# Nanobody design against a YokE-like PH domain-containing protein

The target is a YokE-like PH domain-containing protein from Actinomycetota.

Target sequence: MPNAESGPGLTDTFGIGQAVSRLSNGSRNAGKGAFLVLTRTLFDDEVVEVVVQCRYRGADGAMALTNKRLLIVNAREWNPDVTPVALEPGLTVQGWQDERSAALVFERGGAELVVDKISDREVVQDLVGRVRARIEA

Starting nanobody: QVQLQESGGGLVQAGGSLRLSCAASGSISSDYIMGWYRQAPGKQREFVAISLSSSTFYAGSVKGRFTISRDNAKNTVYLQMNSLEPEDTAVYYCNVRDYKTSYWGQGTQVTVSA

The two are predicted to dock like this:
């Protein structure tokens, strides 16, 4: 299976395509704008390991764990919210879920970041596990 | 500093209803996470319900019977408890979190008799 036969516009820049492929069709559609905000925000050498679709600060959003950081964004018209989060020991995460969705609260240095309406619960569990491992390392 | 005062507890027969209120003193943001926990004698405090952002979540044992709601103008969170059972007997605590501090009320006793 060659992964190099991409033409213009088919390259999986930053690994976002691979990460998004784990999400349901509904989440991929709802997150399209936020995934674009991610691609505009990532550093040249940044690679997305896991992404989930969510709601963030009242708009459709995405939360991406990269090789460098956690990045939470939304696709708010005219002025997207972009919140980079350093993976340091002072960061904590707590979550809740039911049969339809999950929510997470991240707390760091007096700031609280809330994401909710996460329907891809297995993917977000993978993300949280990786975040906790990075904080503890 | 925020102080919380629960009210609305009491004695009720099985099948009855109660509405708990938790009023926060001081100014709190509409983004505060608000919830209810309970503790029966000899047991650990357990999660009941939480309201955060645009979502609410419930413990499985109360889902469909209890409803959390909030009135941000009054800085108050409510727990409507319907179809009460003896196993709901506990001290119910309100919890409010801002980005830095978690605040707890003193608790209100709910006793459900057979």
């Amino acid at each position: 299976m060659p992964n190099a036969e991409s033409g213009p516009g088919l390259t999986d820049t930053f690994g976002i395509g691979q990460a998004v492929s784990r999400l349901s069709n509904g989440s991929r559609n709802a997150g399209k704008g936020a995934f674009l905000v991610l691609t505009r925000t990532l550093f040249d050498d940044e690679v997305v390991e896991v992404v989930v679709q969510c709601r963030y600060r009242g708009a459709d959003g995405a939360m991406a764990l990269t090789n460098k950081r956690l990045l939470i964004v939304n696709a708010r018209e005219w002025n997207p919210d972009v919140t980079p989060v350093a993976l340091e020991p002072g960061l904590t995460v707590q979550g809740w879920q039911d049969e339809r969705s999950a929510a997470l609260v991240f707390e760091r240095g007096g700031a609280e970041l809330v994401v909710d309406k996460i329907s891809d619960r297995e993917v977000v569990q993978d993300l949280v596990g990786r975040v906790r491992a990075r904080i503890e390392a | 500093q925020v102080q919380l005062q629960e009210s609305g507890g009491g004695l009720v027969q099985a099948g009855g209803s109660l509405r708990l209120s938790c009023a926060a003193s001081g100014s709190i943001s509409s983004d505060y996470i608000m919830g209810w926990y309970r503790q029966a004698p000899g047991k650990q405090r357990e999660f009941v319900a939480i309201s955060l952002s645009s979502s609410t979540f419930y413990a499985g044992s109360v889902k469909g019977r209890f409803t959390i709601s909030r009135d941000n103008a009054k800085n108050t969170v409510y727990l409507q408890m319907n179809s009460l059972e003896p196993e709901d007997t506990a001290v119910y605590y309100c919890n409010v979190r801002d980005y830095k501090t978690s605040y707890w009320g003193q608790g209100t006793q709910v006793t459900v008799s057979a």

However plausible they seem, the structures and binding effects described here are all computed, not measured.

## The CDR2 serines and target D116

Step 1 applies S55K/Y99V to the starting nanobody, the first parent sequence (numbering is sequential along each chain). In CDR2, S55 rests against target D116 and hydrogen-bonds to it through backbone and side chain, while Y99 in CDR3 lies against target E112. The variant is far less likely to bind, by the model, and is dropped. It has no reliable placement on the target. Lysine offers aspartate a complementary charge, but may be too long to replace serine's close hydrogen bonding.

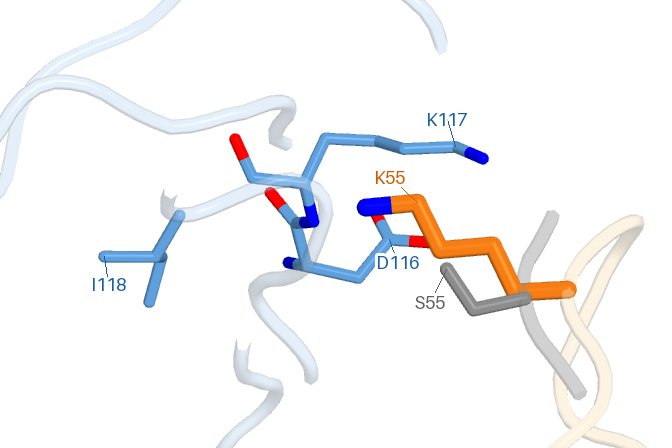
S55K overlaid on the parent pose near target D116, K117 and I118, with the old side chain gray, the new one orange and target residues blue. In every panel, a dashed line is a polar contact in that particular model; the discussion ignores those that don't recur across predictions.

Step 2, S53G/S54R/S55T, replaces the whole run of serines that hydrogen-bond to target D116. It comes out far behind in the prediction, and the model cannot dock it with confidence. Glycine has no hydroxyl, arginine is bulky and threonine adds a branch, so together they probably dismantle the polar cradle around the carboxylate.

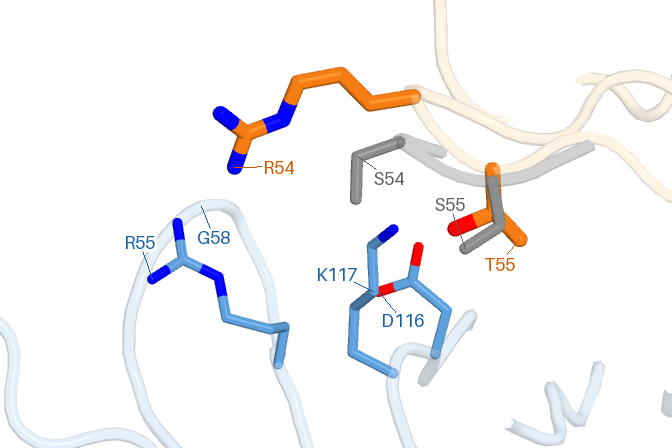
S54R and S55T overlaid on the parent pose, with target R55, G58, D116 and K117.

Step 3, S53D/S55Y, changes the outer serines, both bonded to target D116, and leaves S54 in place. The pair is expected to reduce affinity, and no dependable pose emerges. An aspartate at 53 would plausibly repel target D116, and tyrosine would hold its hydroxyl much farther out than serine does.

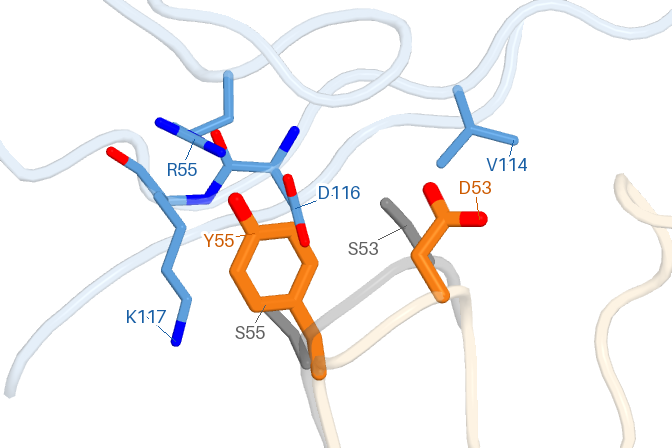
S53D and S55Y overlaid on the parent pose, with target R55, V114, D116 and K117.

## The surface around target W96

Step 4 combines S55T/F57W. Binder S55 bonds to target D116, and F57 spreads across target W96, Q97, D98, A102 and A103. These mutations are predicted to diminish binding sharply, leaving the binding mode uncertain. Both are chemically conservative but add volume, which suggests that at least one of these sites has little room to spare.

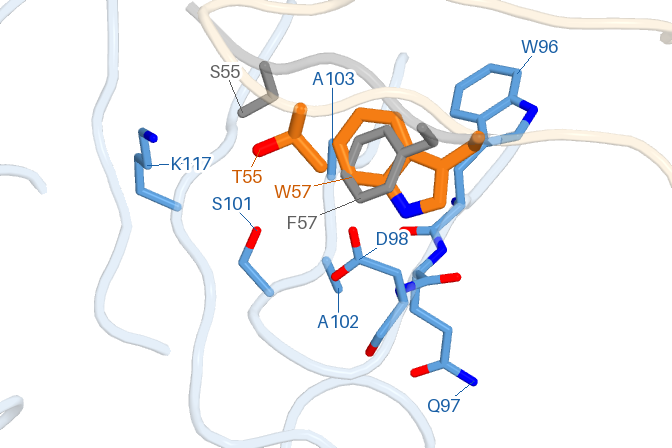
S55T and F57W beside target W96, Q97, D98, A102, A103 and K117.

In step 5, I33L/I50S, the original I33 in CDR1 meets target V105 and V114, and I50 in CDR2 leans on target W96. By the model, binding becomes much less likely, with no trustworthy structure to inspect. Serine probably removes nonpolar cover from the tryptophan, and leucine's different branching may fit the valines less well.

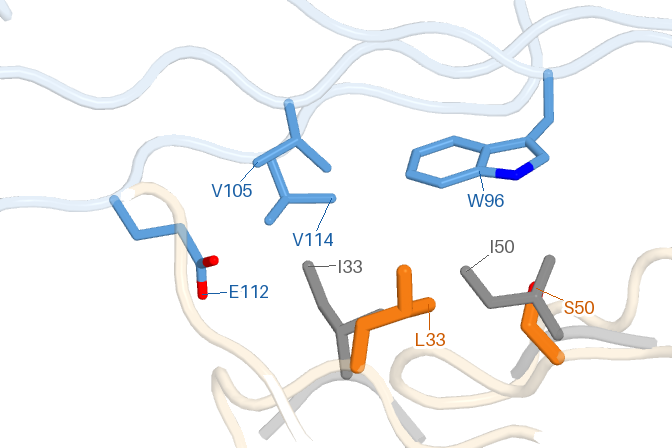
I33L and I50S overlaid on the parent pose, with target W96, V105, E112 and V114.

Step 6, S54V/S55N/F57P, alters two serines that hold target D116 and the ring that covers target W96 and its neighbors. A large reduction in affinity is expected, so the parent sequence stays. The variant cannot be placed reliably. Valine cannot supply serine's side-chain hydrogen bond, and proline both removes the aromatic surface and constrains the backbone, so CDR2 may lose its hold on both patches.

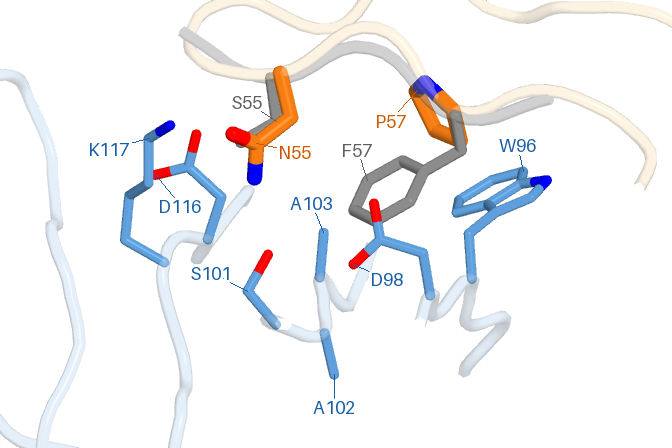
S55N and F57P overlaid on the parent pose, with target W96, D98, A102, A103 and D116.

## CDR3, its neighboring loops and target E112

Step 7 tests D31G/Y99V. Binder D31 in CDR1 has no lasting contact with the target, while Y99 lies against target E112. The variant comes out about level in the prediction and is not kept. G31 only grazes target E112, and V99 brushes target G110, A111 and E112. The tyrosine ring therefore seems dispensable. Unless D31G masks a loss, this also points to S55K as the main problem in step 1.

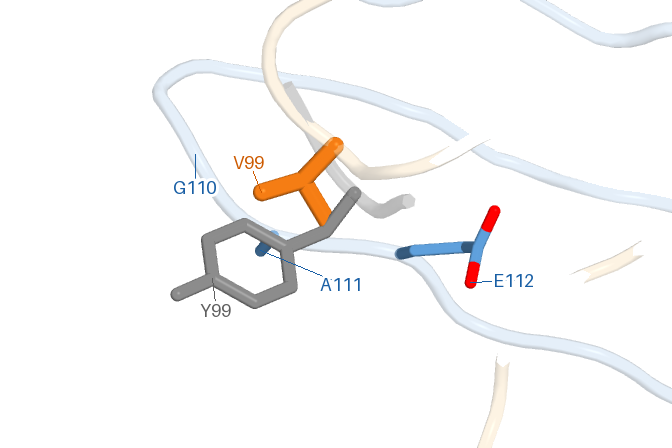
Y99V beside target G110, A111 and E112.

Step 8, I50F/Y99W, enlarges the binder residues that touch target W96 and E112, respectively. The prediction puts it far behind the parent sequence, without a convincing pose. Phenylalanine may crowd target W96, or the new tryptophan may not fit near target E112, but the paired change cannot separate these explanations.

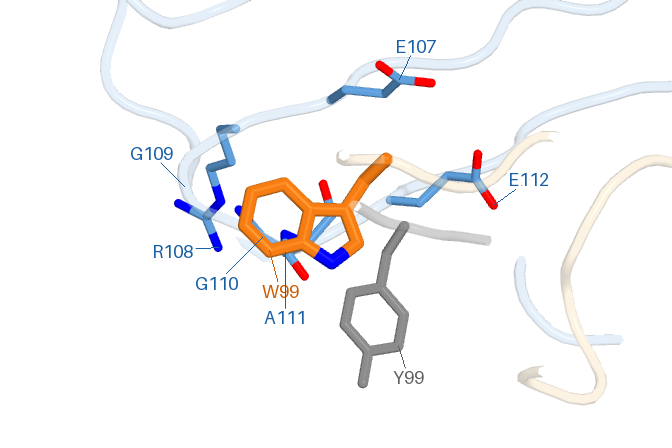
Y99W overlaid on the parent pose, with target residues E107 through E112.

Step 9 introduces Y32S/T101N, in CDR1 and CDR3, where neither original residue touches the target consistently. The pair is predicted to boost binding and enters the parent sequence. Neither new residue makes a steady contact either, so direct contacts do not explain the gain. An effect on loop conformation is possible, since binder Y99 now forms a backbone-to-backbone hydrogen bond with target A111.

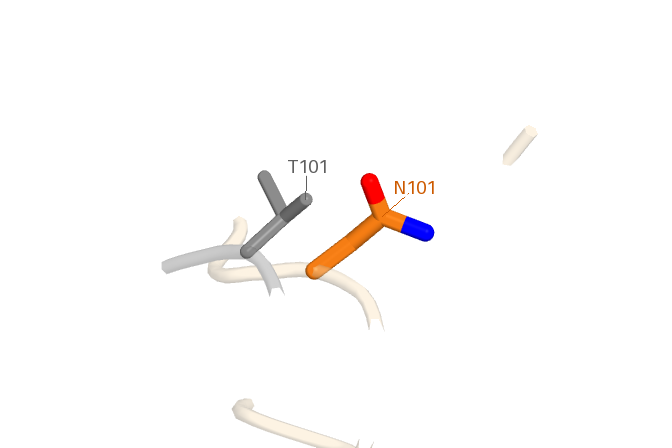
T101N, with no target residue close enough to be drawn.

Step 10, S54P/Y99K, changes a serine bonded to target D116 through both backbone and side chain, along with the tyrosine whose backbone pairs with target A111. It is expected to reduce affinity greatly and is discarded. The model finds no secure pose. Proline has neither an amide hydrogen nor a hydroxyl to offer the aspartate, making it a likely cause, although lysine may contribute.

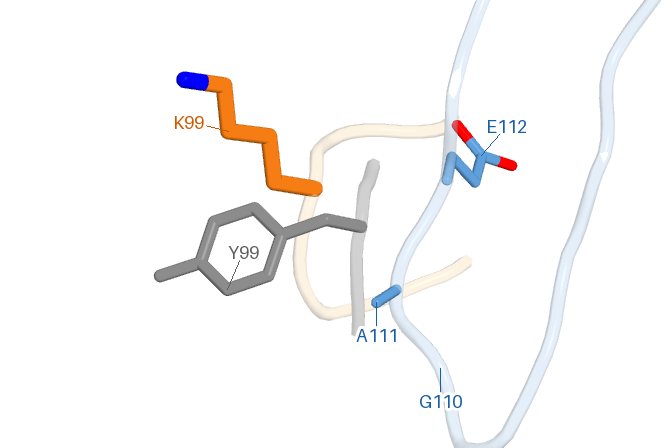
Y99K beside target G110, A111 and E112.

Step 11 trims three side chains with I50G/S55A/Y99F. In the parent sequence, I50 touches target W96, S55 bonds to target D116, and the Y99 backbone bonds to target A111. This design is much less likely to bind, by the model, and its position on the target is unresolved. Phenylalanine could keep a backbone bond, so the lost packing at 50 and the lost hydroxyl at 55 are the stronger suspects.

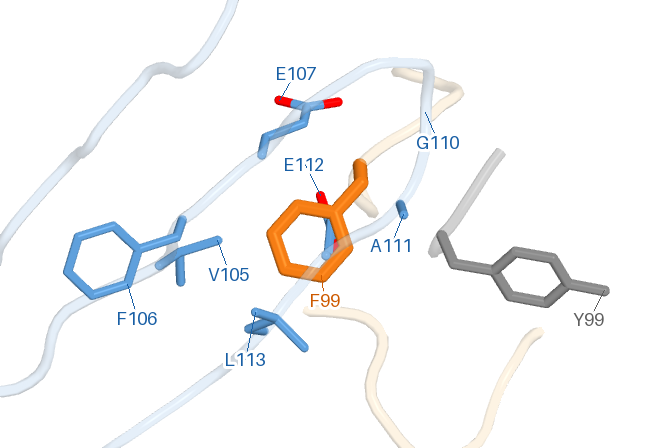
Y99F overlaid on the parent pose, with target V105, E107, G110, A111 and E112.

Step 12 makes L52V/D98N/Y99G. Binder L52 sits against target W96 and A103, binder D98 skims target E112, and Y99 has its backbone bond to target A111. The combination comes out ahead in the prediction, and all three mutations are carried forward.

V52 and N98 keep the same partners, while the G99 backbone bonds to target E112. Elsewhere, binder K100 gains contact with target G110, and S53 loses its hydrogen bond to target D116. Glycine may let CDR3 settle against the target strand, and asparagine removes a negative charge near a glutamate, but no single mutation can be credited.

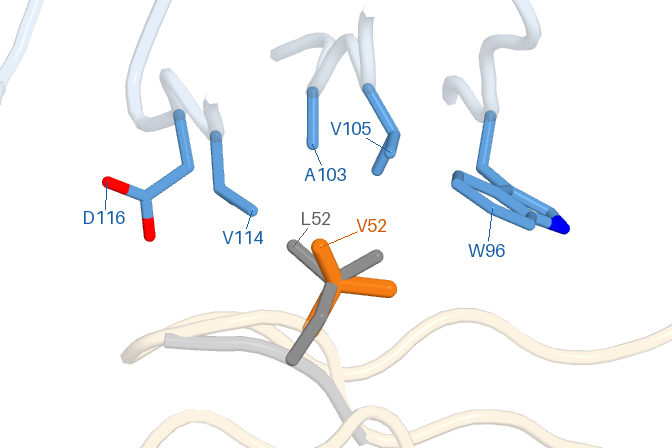
L52V among target W96, A103, V105, V114 and D116.

## Across the target strands, from Q94 to D116

Step 13 is I33A/S53Y. At this stage I33 contacts target V105, and S53 rests against target D116. The model predicts greatly diminished binding, and the parent sequence is retained. A33 loses target V105 and makes only glancing contact with target W96. Y53 lies against target G58 and D116 and bonds to the G58 backbone, while binder K100 gains a backbone hydrogen bond to target E107. These additions apparently fail to offset the lost hydrophobic packing, the extra bulk in CDR2, or both.

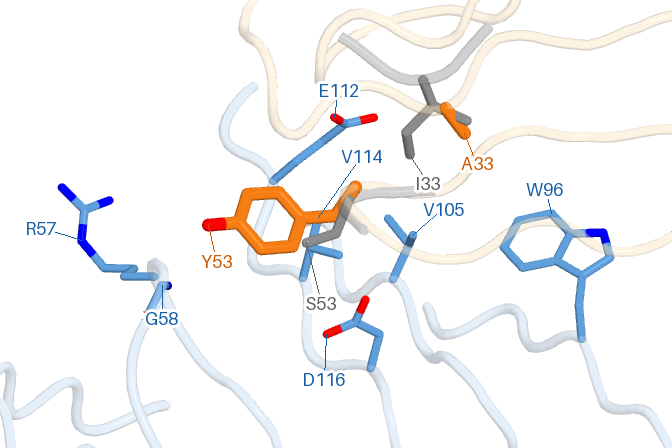
I33A and S53Y with target G58, W96, V105, V114 and D116.

Step 14, M34V/V52L, changes a CDR1 methionine with no stable target contact and restores leucine where V52 touches target W96 and A103. It is expected to enhance affinity and becomes the parent sequence. V34 likewise makes no steady contact, L52 meets the same target residues as valine did, and the hydrogen bond from S53 to target D116 returns. Leucine may position the serine loop better, though V34 could also help from within the nanobody.

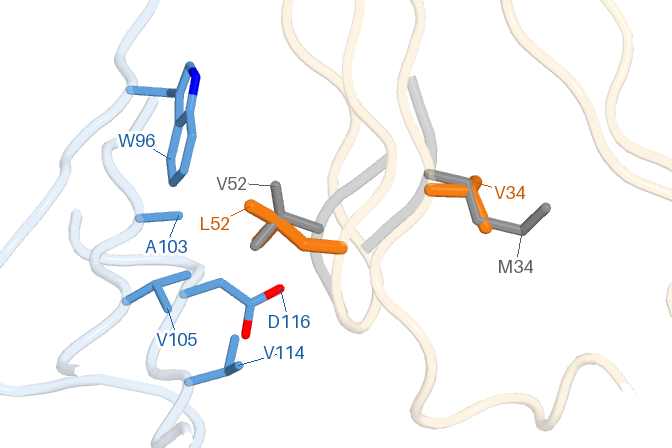
M34V and V52L with target W96, A103, V105, V114 and D116.

Step 15 pairs L52V/R97G. Binder L52 touches target W96 and A103, while R97 in CDR3 hydrogen-bonds to target Q94 and lies against target E112 in a salt bridge. The variant falls far behind in the prediction and is set aside. V52 keeps its partners, but G97 retains only a faint contact with target E112, and S53 again loses its bond to target D116. Because valine at 52 is tolerated in step 12, removing the arginine probably accounts for most of the drop.

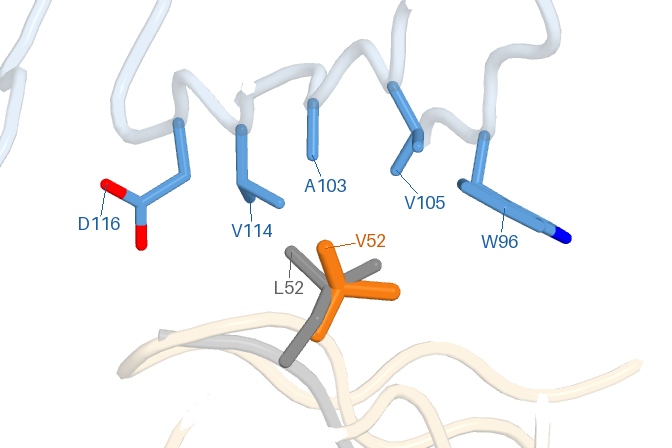
L52V beside target W96, A103, V105, V114 and D116.

Step 16 applies S53R/F57N/G99N. Binder S53 bonds to target D116, F57 covers the patch around target W96, and G99 pairs backbone to backbone with target E112. Binding is far less likely, by the model, and the mutations are not kept.

The nanobody adopts a different pose. R53 touches target Q18 and bonds to the backbone of target E49, but sits near the like charges of target R22 and R130. N57 bonds to the backbone of target D44, and N99 to target R134 and the backbone of target R130. The move suggests that the original fit is lost and that these scattered polar contacts are a poor substitute.

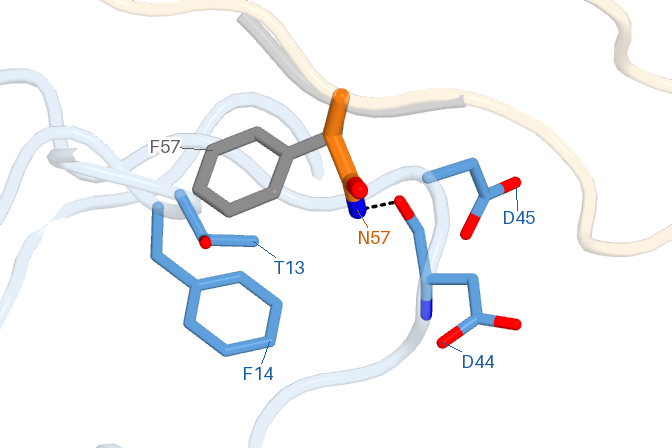
F57N with the parent binder overlaid on the new pose, near target T13, F14, D44 and D45.

In step 17, I33Y/F57T/G99N, the outgoing I33 touches target V105 and V114, F57 spans target W96 and its neighbors, and G99 bonds to the backbone of target E112. Affinity is expected to fall steeply, leaving the parent sequence unchanged. No credible pose is found. Tyrosine may be too large for the valine patch, threonine cannot cover what phenylalanine does, and asparagine may resist a backbone shape that glycine allows.

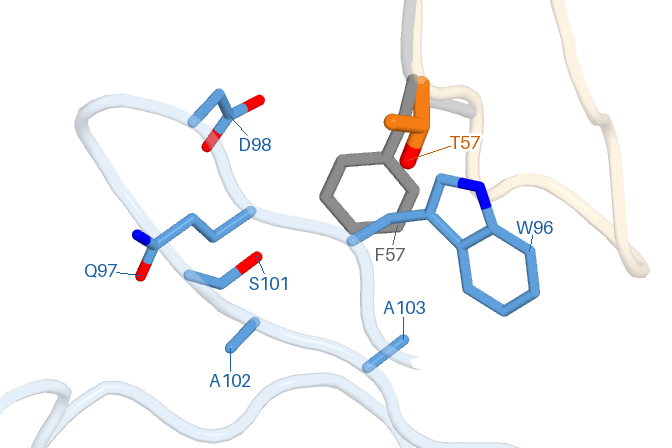
F57T overlaid on the parent pose, with target W96, Q97, D98, S101, A102 and A103.

## What the target wants from a binder

The best design comes from step 14 and carries Y32S/M34V/D98N/Y99G/T101N relative to the start. It comes out far ahead of the starting nanobody in the prediction, with an interface modelled at moderate confidence.

Final sequence: QVQLQESGGGLVQAGGSLRLSCAASGSISSDSIVGWYRQAPGKQREFVAISLSSSTFYAGSVKGRFTISRDNAKNTVYLQMNSLEPEDTAVYYCNVRNGKNSYWGQGTQVTVSA

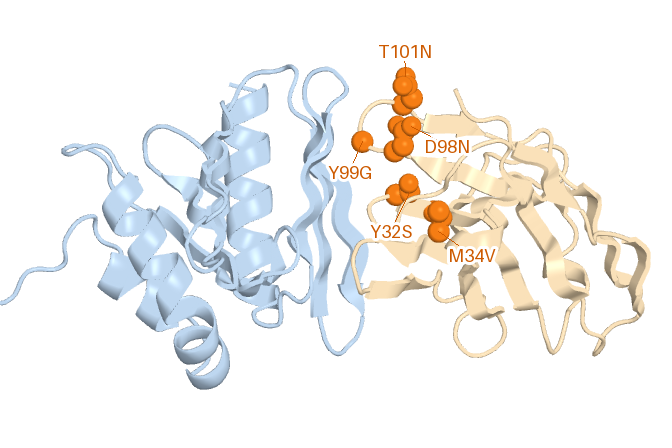
The final complex, with the target pale blue, the binder pale orange and side chains that differ from the start as orange spheres.

The predictions favor closely fitted hydrophobic cover over the target's strands. Binder F47, I50, L52 and F57 gather around target W96, and I33 meets target V105 and V114. The preferred pattern is phenylalanine at 57 and medium aliphatic side chains at 33, 50 and 52, with valine tolerated at 52. Beside this patch, the predictions favor small hydrogen-bond donors, S53, S54 and S55, around target D116. Every variant that changes 33, 50, 57 or one of these serines falls behind, although each carries several mutations, so the individual requirements remain inferences.

In CDR3, the model favors arginine at 97 to reach target Q94 and E112. Position 99 contributes through its backbone and appears to need no large side chain. Framework K63 forms a salt bridge with target E99, but like F47 it is untested by mutation.

The predictions argue against bulk, charge or proline in the serine run, against resizing the residues at 33, 50 and 57, and against removing R97. The changes that last all lie in CDR1 and CDR3, at positions whose side chains end up making little or no contact with the target.